# Designing a minibinder against a putative Selenomonadales amidase

The target, a putative N-acetylmuramoyl-L-alanine amidase: MVHIIETNLNFASMLARDSTRRLIIHHTGGSAGDDFSAKELHIIHGGQGWAGIGYHLVIRKDGSVERGRPIWARGAHSVSGNHDSIGIHVCGNFELEETPIAQVESLFGVCADLCRQYGLAPADIIGHRDQDATACPGQELYALLPQIRKQVQQN

The starting binder, of 75 residues: MDEIERELAEAIEEVEDDEDRKVLARMLNYYLNNASDAAAGDDDADPPPGADAEQREKALSRLRDELIENGYMKQ

Predicted starting complex, target first:
């Protein structure tokens, strides 16, 4: 069971998610080594006019897992997937850097727990680029997803 | 650089705590470059910076308000 740091962020009104059919993996996409907290993303996304942070979970560079948007809520992380997915943000730019082992281990733990909680198959763990027209979550992290799926299958 | 962007940058430079100043500078830079692939999912969302000048100014003003509200900047 992965420990989630609760953040107690305040959100404007949100819709409930219709269903949970996928876990969508994101990166930050800025500078290599960027390590934004859930609170910092909450402020940025609030400044963009959203209810708050659009991702449900944030995996920091040290592997810490922070609560973002309430798990019941519709996300703001994928144009075509917000209504039926959980968004998981991995801090960094994985076009520019390798994914630290601490982040990989936390991503596996989060995916395993959520697949169990929502009855999802390993194939339901996807990168943002599988859902929308984007390079997110970056090639390095995207290339790790097959191994994450295999580990979730064996768990 | 437009006027609100300059005002934000100048306000951030006056933040006394060195770590707070670095965080704020990183947040402003990320917001302005809009490198995130995050998609708008909420109604009435403003576009990120990079739209026309009026839309960009409105978006920057909203960010400034959020930073003040959350205690990152003074009014």

The site combined a helical face of the target, including Ile43, Ile44 and Gly47, with loops carrying Phe36, Trp50, Arg69 and Val79. The binder's second and third helices lay against that face, while the loop between them reached toward Trp50. All structures and binding effects here came from computer prediction, not from experiment.

Each step was made on, and compared with, the template: the best design up to that point.

Step 1. The Y30Q, A38D, L67K variant was predicted to bind less tightly than the starting template. Binder Tyr30, Ala38 and Leu67 had rested on target Phe36, Trp50 and Ile43, respectively. The variant could not be placed reliably, but putting polar groups against these nonpolar surfaces was a plausible cost.

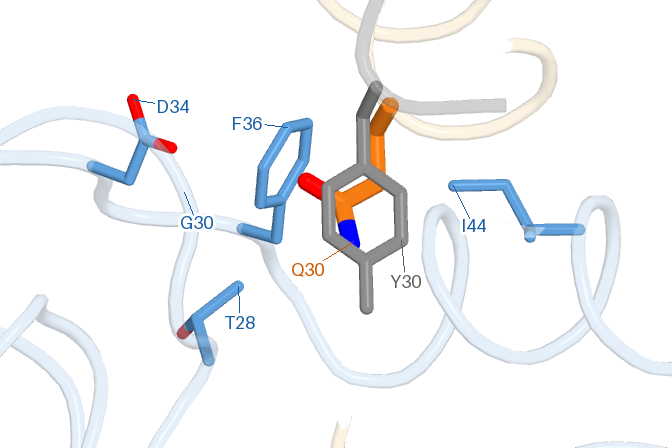
Y30Q near target Thr28, Phe36 and Ile44, with the old side chain gray, the new one orange and target residues blue. These views use one predicted model apiece and draw its polar contacts as dashes; the description keeps to bonds found in a majority of the models.

Step 2. The predicted affinity with N29R and A39T roughly equaled the template's, so the template stayed. Binder Asn29 had lacked a stable contact, and Ala39 had touched target Val79. The variant's position was uncertain, leaving the separate effects unreadable.

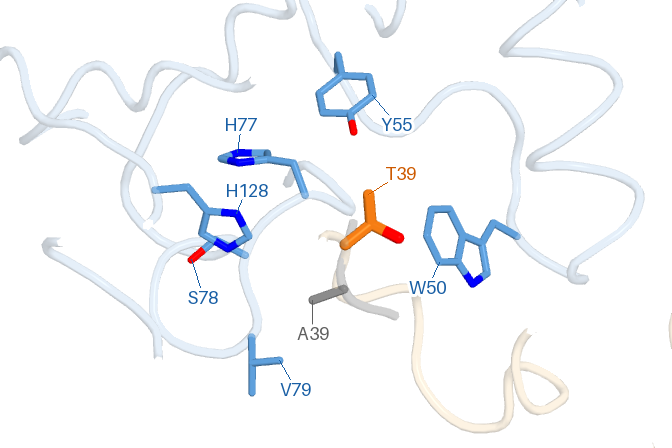
A39T near target Trp50, His77 and Val79.

Step 3. R62K with Y72S probably meant a loss in affinity, as modelled. In the binder's third helix, Arg62 had lain across target Gly47 and Gly49, while loop residue Tyr72 covered target Ile43. No dependable complex emerged; losing the flat guanidinium group, the aromatic ring or both may have reduced packing.

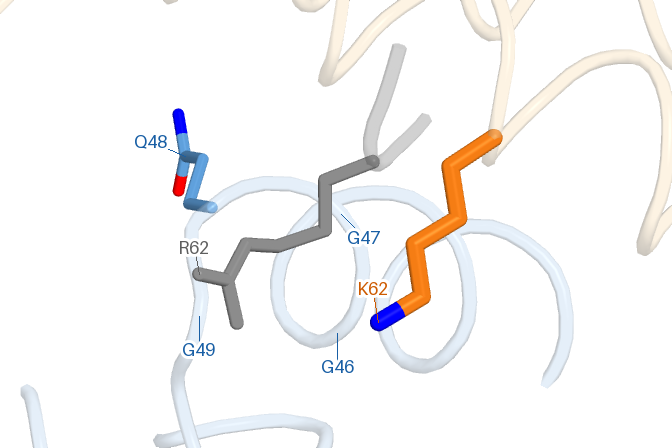
R62K, overlaid on the earlier pose, beside target Gly47 and Gly49.

Step 4. R26M and A39L left a weaker predicted binder. Arg26, in the binder's second helix, had leaned on target Phe36, and Ala39 on target Val79. Either contact might have suffered, but the variant's placement was too uncertain to tell.

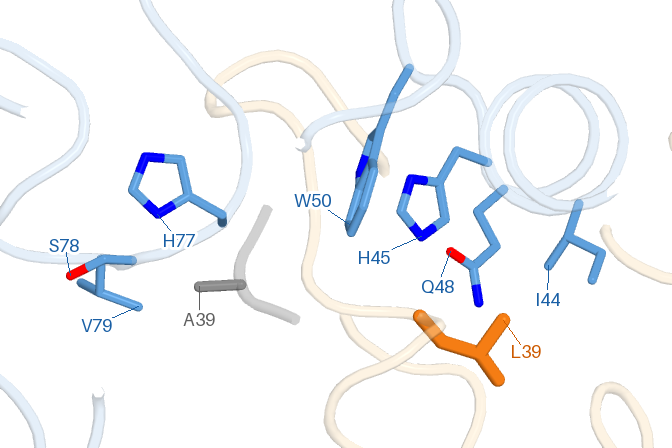
A39L, overlaid on the earlier pose, near target Trp50 and Val79.

Step 5. The S36H, A39L variant was expected to bind less tightly, and again had no trustworthy pose. Binder Ser36 had made no lasting contact. Two losses sharing A39L suggested that leucine fitted poorly near target Val79, though it was never tested alone.

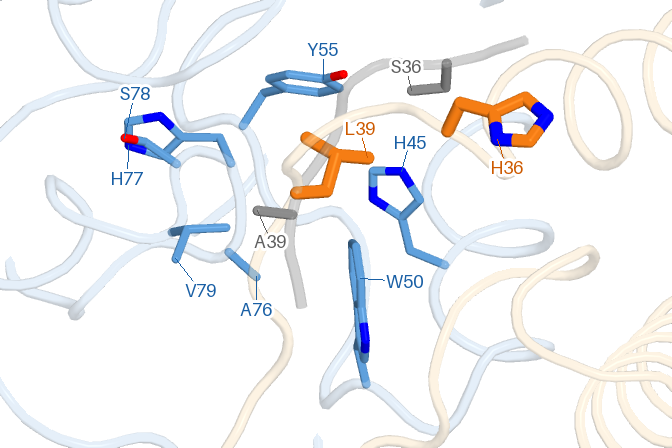
A39L and S36H near target Trp50, His77 and Val79.

Step 6. The computed affinity with Y31F and P47S far exceeded the template's, and this variant replaced it. Binder Tyr31 had packed against target Gly47 and Gln48 and hydrogen-bonded to the Gly47 backbone. Phenylalanine gave up that bond, kept the packing and added target Ile44, while binder Leu63 reached target Ile43. Binder position 47 had no regular contact either way. Better nonpolar packing was a likely explanation, although serine could have altered the loop.

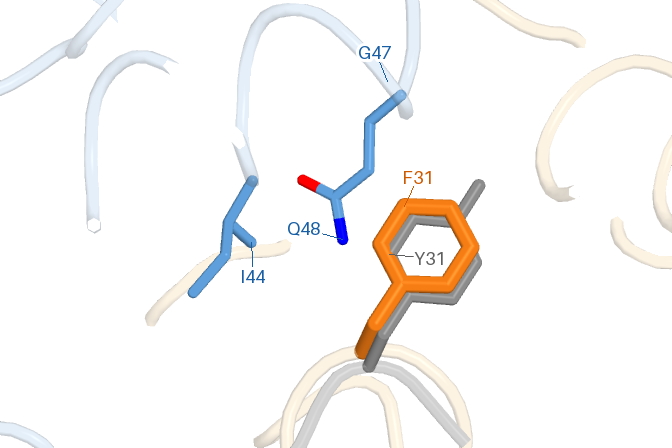
Y31F against target Ile44, Gly47 and Gln48.

Step 7. A39P with E66R made no real difference to predicted affinity and was not kept. Binder position 39, by then out of steady contact, grazed target Val79 as proline. Binder Arg66 rested on target Gly46, where glutamate had only brushed the helix, but binder Val23 lost target Glu40. These changes may have offset each other.

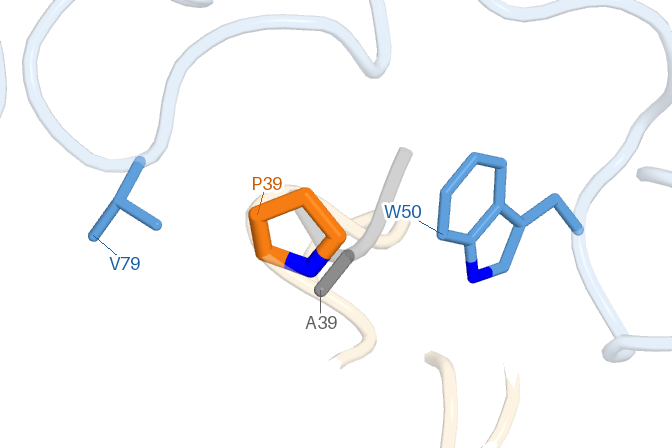
A39P near target Trp50 and Val79.

Step 8. N70M left the binder weaker in the prediction. Asn70, in its third helix, had touched target Ile43. Methionine kept that contact and added target Lys39, and binder Glu66 also settled against Ile43. The added contacts did not explain the loss.

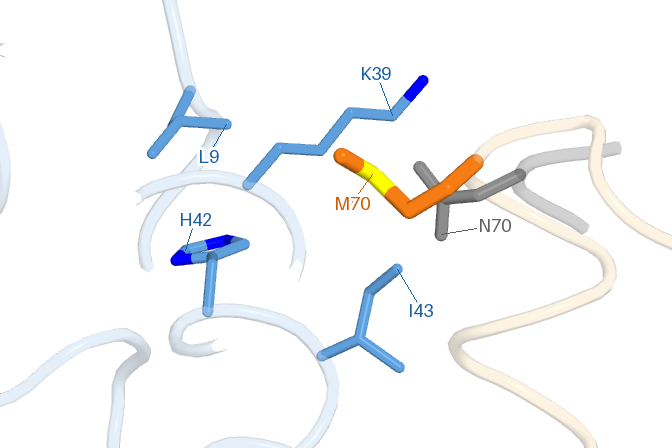
N70M beside target Lys39 and Ile43.

Step 9. The D42L, E66F variant was predicted to bind far less tightly. Binder Asp42 had packed on target Trp50, hydrogen-bonded to the Ala51 backbone and formed a salt bridge with Arg69; binder Glu66 had made only glancing contacts. No reliable pose remained. Leucine could supply neither polar interaction, making it the likelier cause.

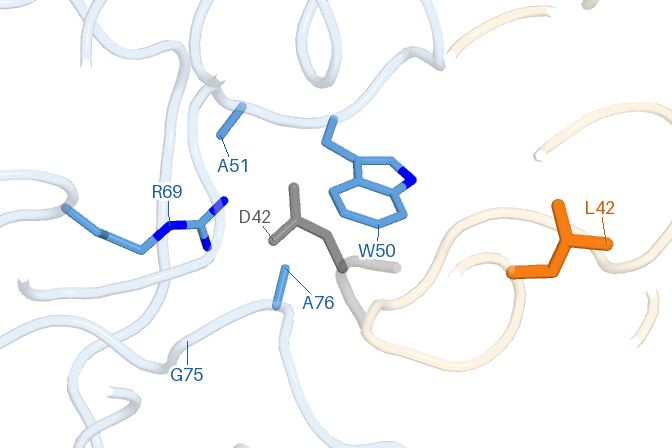
D42L, overlaid on the earlier pose, near target Trp50, Ala51 and Arg69.

Step 10. The modelled affinity with F31N and N70V trailed the template's by a wide margin. Binder Phe31 had covered target Ile44, Gly47 and Gln48, and binder Asn70 had met Ile43. The new arrangement was uncertain, but a small amide was unlikely to replace the ring, and valine tends to disfavor helices.

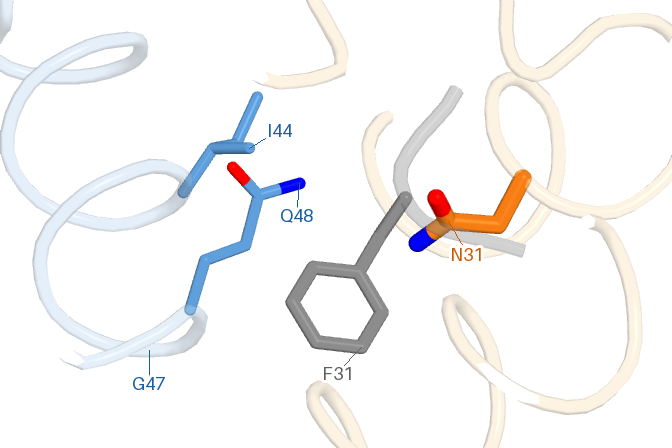
F31N near target Ile44, Gly47 and Gln48.

Step 11. R62F with L63R pointed to a large loss in predicted affinity. Binder Arg62 had by then hydrogen-bonded to the target's Gly47 backbone, and binder Leu63 had packed on Ile43. The pair removed a donor and introduced charge at a nonpolar contact, either of which could explain the lack of a convincing complex.

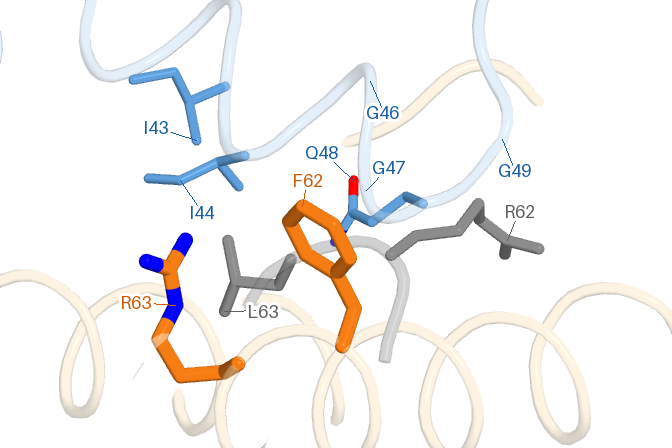
R62F and L63R near target Ile43, Gly47 and Gly49.

Step 12. A38P and A40Q left a stronger predicted binder, the next template. Binder Ala40 had touched only target His77. Glutamine also packed on Trp50 and hydrogen-bonded to Tyr55 and the Ala76 backbone. Binder Pro38 merely grazed target Val79, where alanine had no steady contact. Meanwhile the backbone of binder Ala39 bonded to target Val79 and His128. Glutamine's reach and proline's stiffness may both have helped seat the loop.

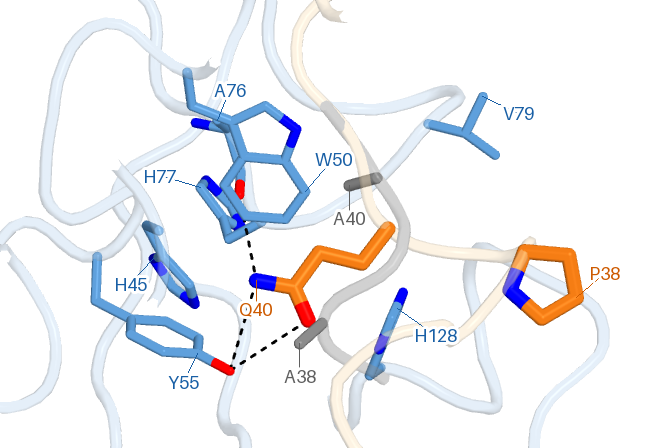
A40Q and A38P near target Trp50, Tyr55, His77 and Val79.

Step 13. The M27Y, N70Y, Y72D variant was computed to bind far less tightly. Binder Met27 had fitted among target Phe36, Glu40, Ile43 and Ile44, with binder Asn70 and Tyr72 also on Ile43. The model found no secure placement; two bulky rings and a new charge may have disrupted this patch.

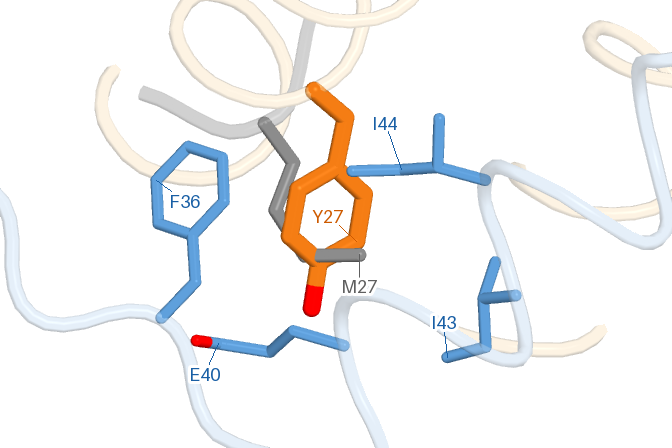
M27Y among target Phe36, Glu40, Ile43 and Ile44.

Step 14. The predicted affinity conferred by A39T exceeded the template's, and it was carried forward. Binder residue 39 kept its backbone bond to target Val79, exchanging contacts with His128 and Thr134 for packing on Asp132. Binder Gly41 gained a backbone bond to target Ala76 as Gln40 lost its own, and other helix contacts lapsed. Threonine may have suited the reseated loop, whereas in step 2 it had come with N29R on a different template.

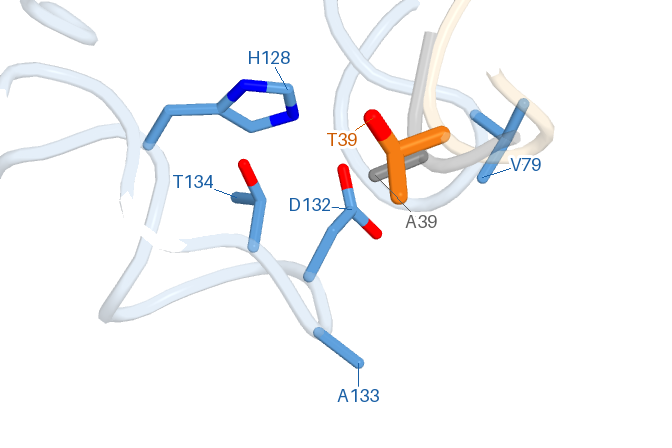
A39T near target Val79, His128 and Asp132.

Step 15. F31L with Q40N implied a large drop in modelled affinity. Binder Phe31 had spanned target Ile44, Gly47 and Gln48, while binder Gln40 had bonded to Tyr55 and the His77 backbone. With no dependable pose, lost reach was only an inference: both replacements kept similar chemistry but were smaller.

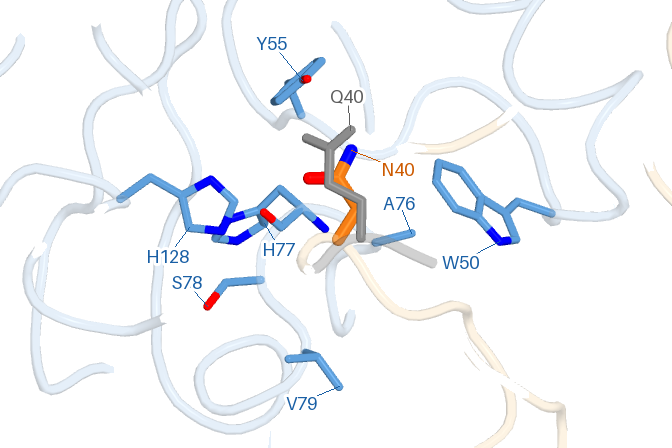
Q40N near target Trp50, Tyr55 and His77.

Step 16. V23A, Y30I and A35L left a stronger predicted binder, which became the template. Binder Ile30 retained tyrosine's packing on target Thr28, Phe36 and Ile44 without its backbone hydrogen bond to Thr28. Binder Ala23 loosened contact with target Glu40, and Leu35, like alanine, only brushed target Gln48. Binder Asn34 gained a hydrogen bond to Gln48, although binder Arg26 lost a salt bridge to target Asp34. The helix may have settled better, but no single substitution could be credited.

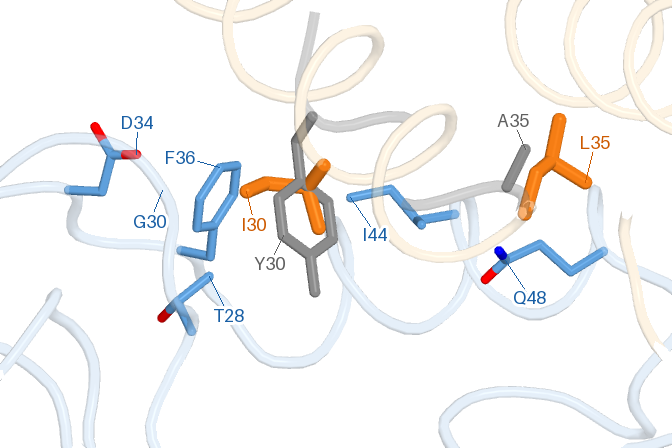
Y30I and A35L near target Thr28, Phe36, Ile44 and Gln48.

Step 17. The N33L, E66L variant was predicted to bind more tightly and was kept. Binder Leu66 packed on target Gly46, which glutamate had scarcely reached. Binder position 33 remained peripheral, skimming target Gly29 and now Gly30. Since arginine had also reached Gly46 without a net gain, that contact alone seemed insufficient; leucine's nonpolar surface or helix preference may have contributed.

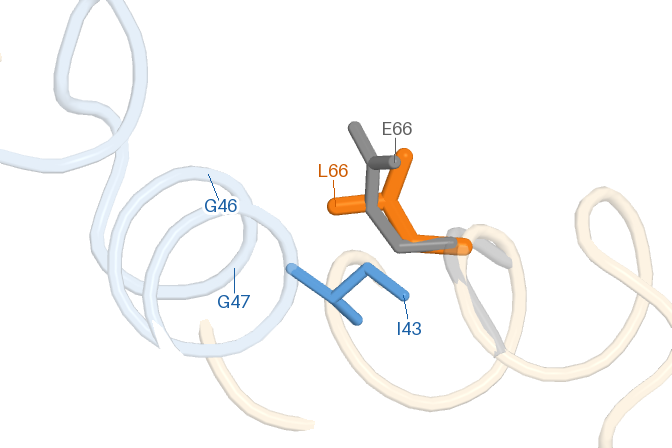
E66L beside target Ile43, Gly46 and Gly47.

This last variant was the best overall, with a confidently modelled interface and far stronger predicted binding than the start. It carried V23A, Y30I, Y31F, N33L, A35L, A38P, A39T, A40Q, P47S and E66L.

The final binder: MDEIERELAEAIEEVEDDEDRKALARMLNIFLLNLSDPTQGDDDADSPPGADAEQREKALSRLRDLLIENGYMKQ

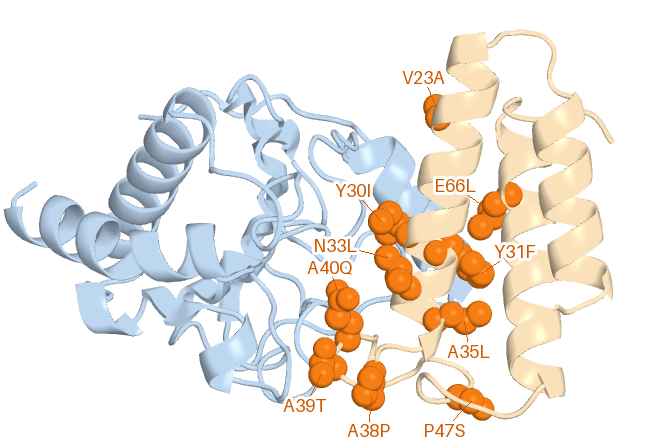
The final complex, with the target pale blue, the binder pale orange and side chains that differ from the start as orange spheres.

The predictions favored mostly nonpolar coverage of the target's Phe36, Ile43, Ile44 and Gly47. Binder Met27, Ile30 and Phe31 supplied it from one helix, while Leu63, Leu67 and Tyr72 gathered around target Ile43 and Leu66 covered Gly46. Polar residues had a place at the edges: binder Arg62 bonded to the target's Gly47 backbone, and Asn70 was preferred to methionine.

In the binder's loop, the predictions favored specific polar partners: Gln40 long enough to reach target Tyr55, Asp42 paired with target Arg69, and Thr39 with its backbone bonded to target Val79. Binder Asp43 also paired with target Arg74, though it was never varied.

They disfavored variants that placed charge against target Ile43, shrank binder Phe31 or Gln40, replaced Asp42 or Arg62, or put tyrosine at 27 or leucine at 39. These warnings all came from combined substitutions, so each remained an inference.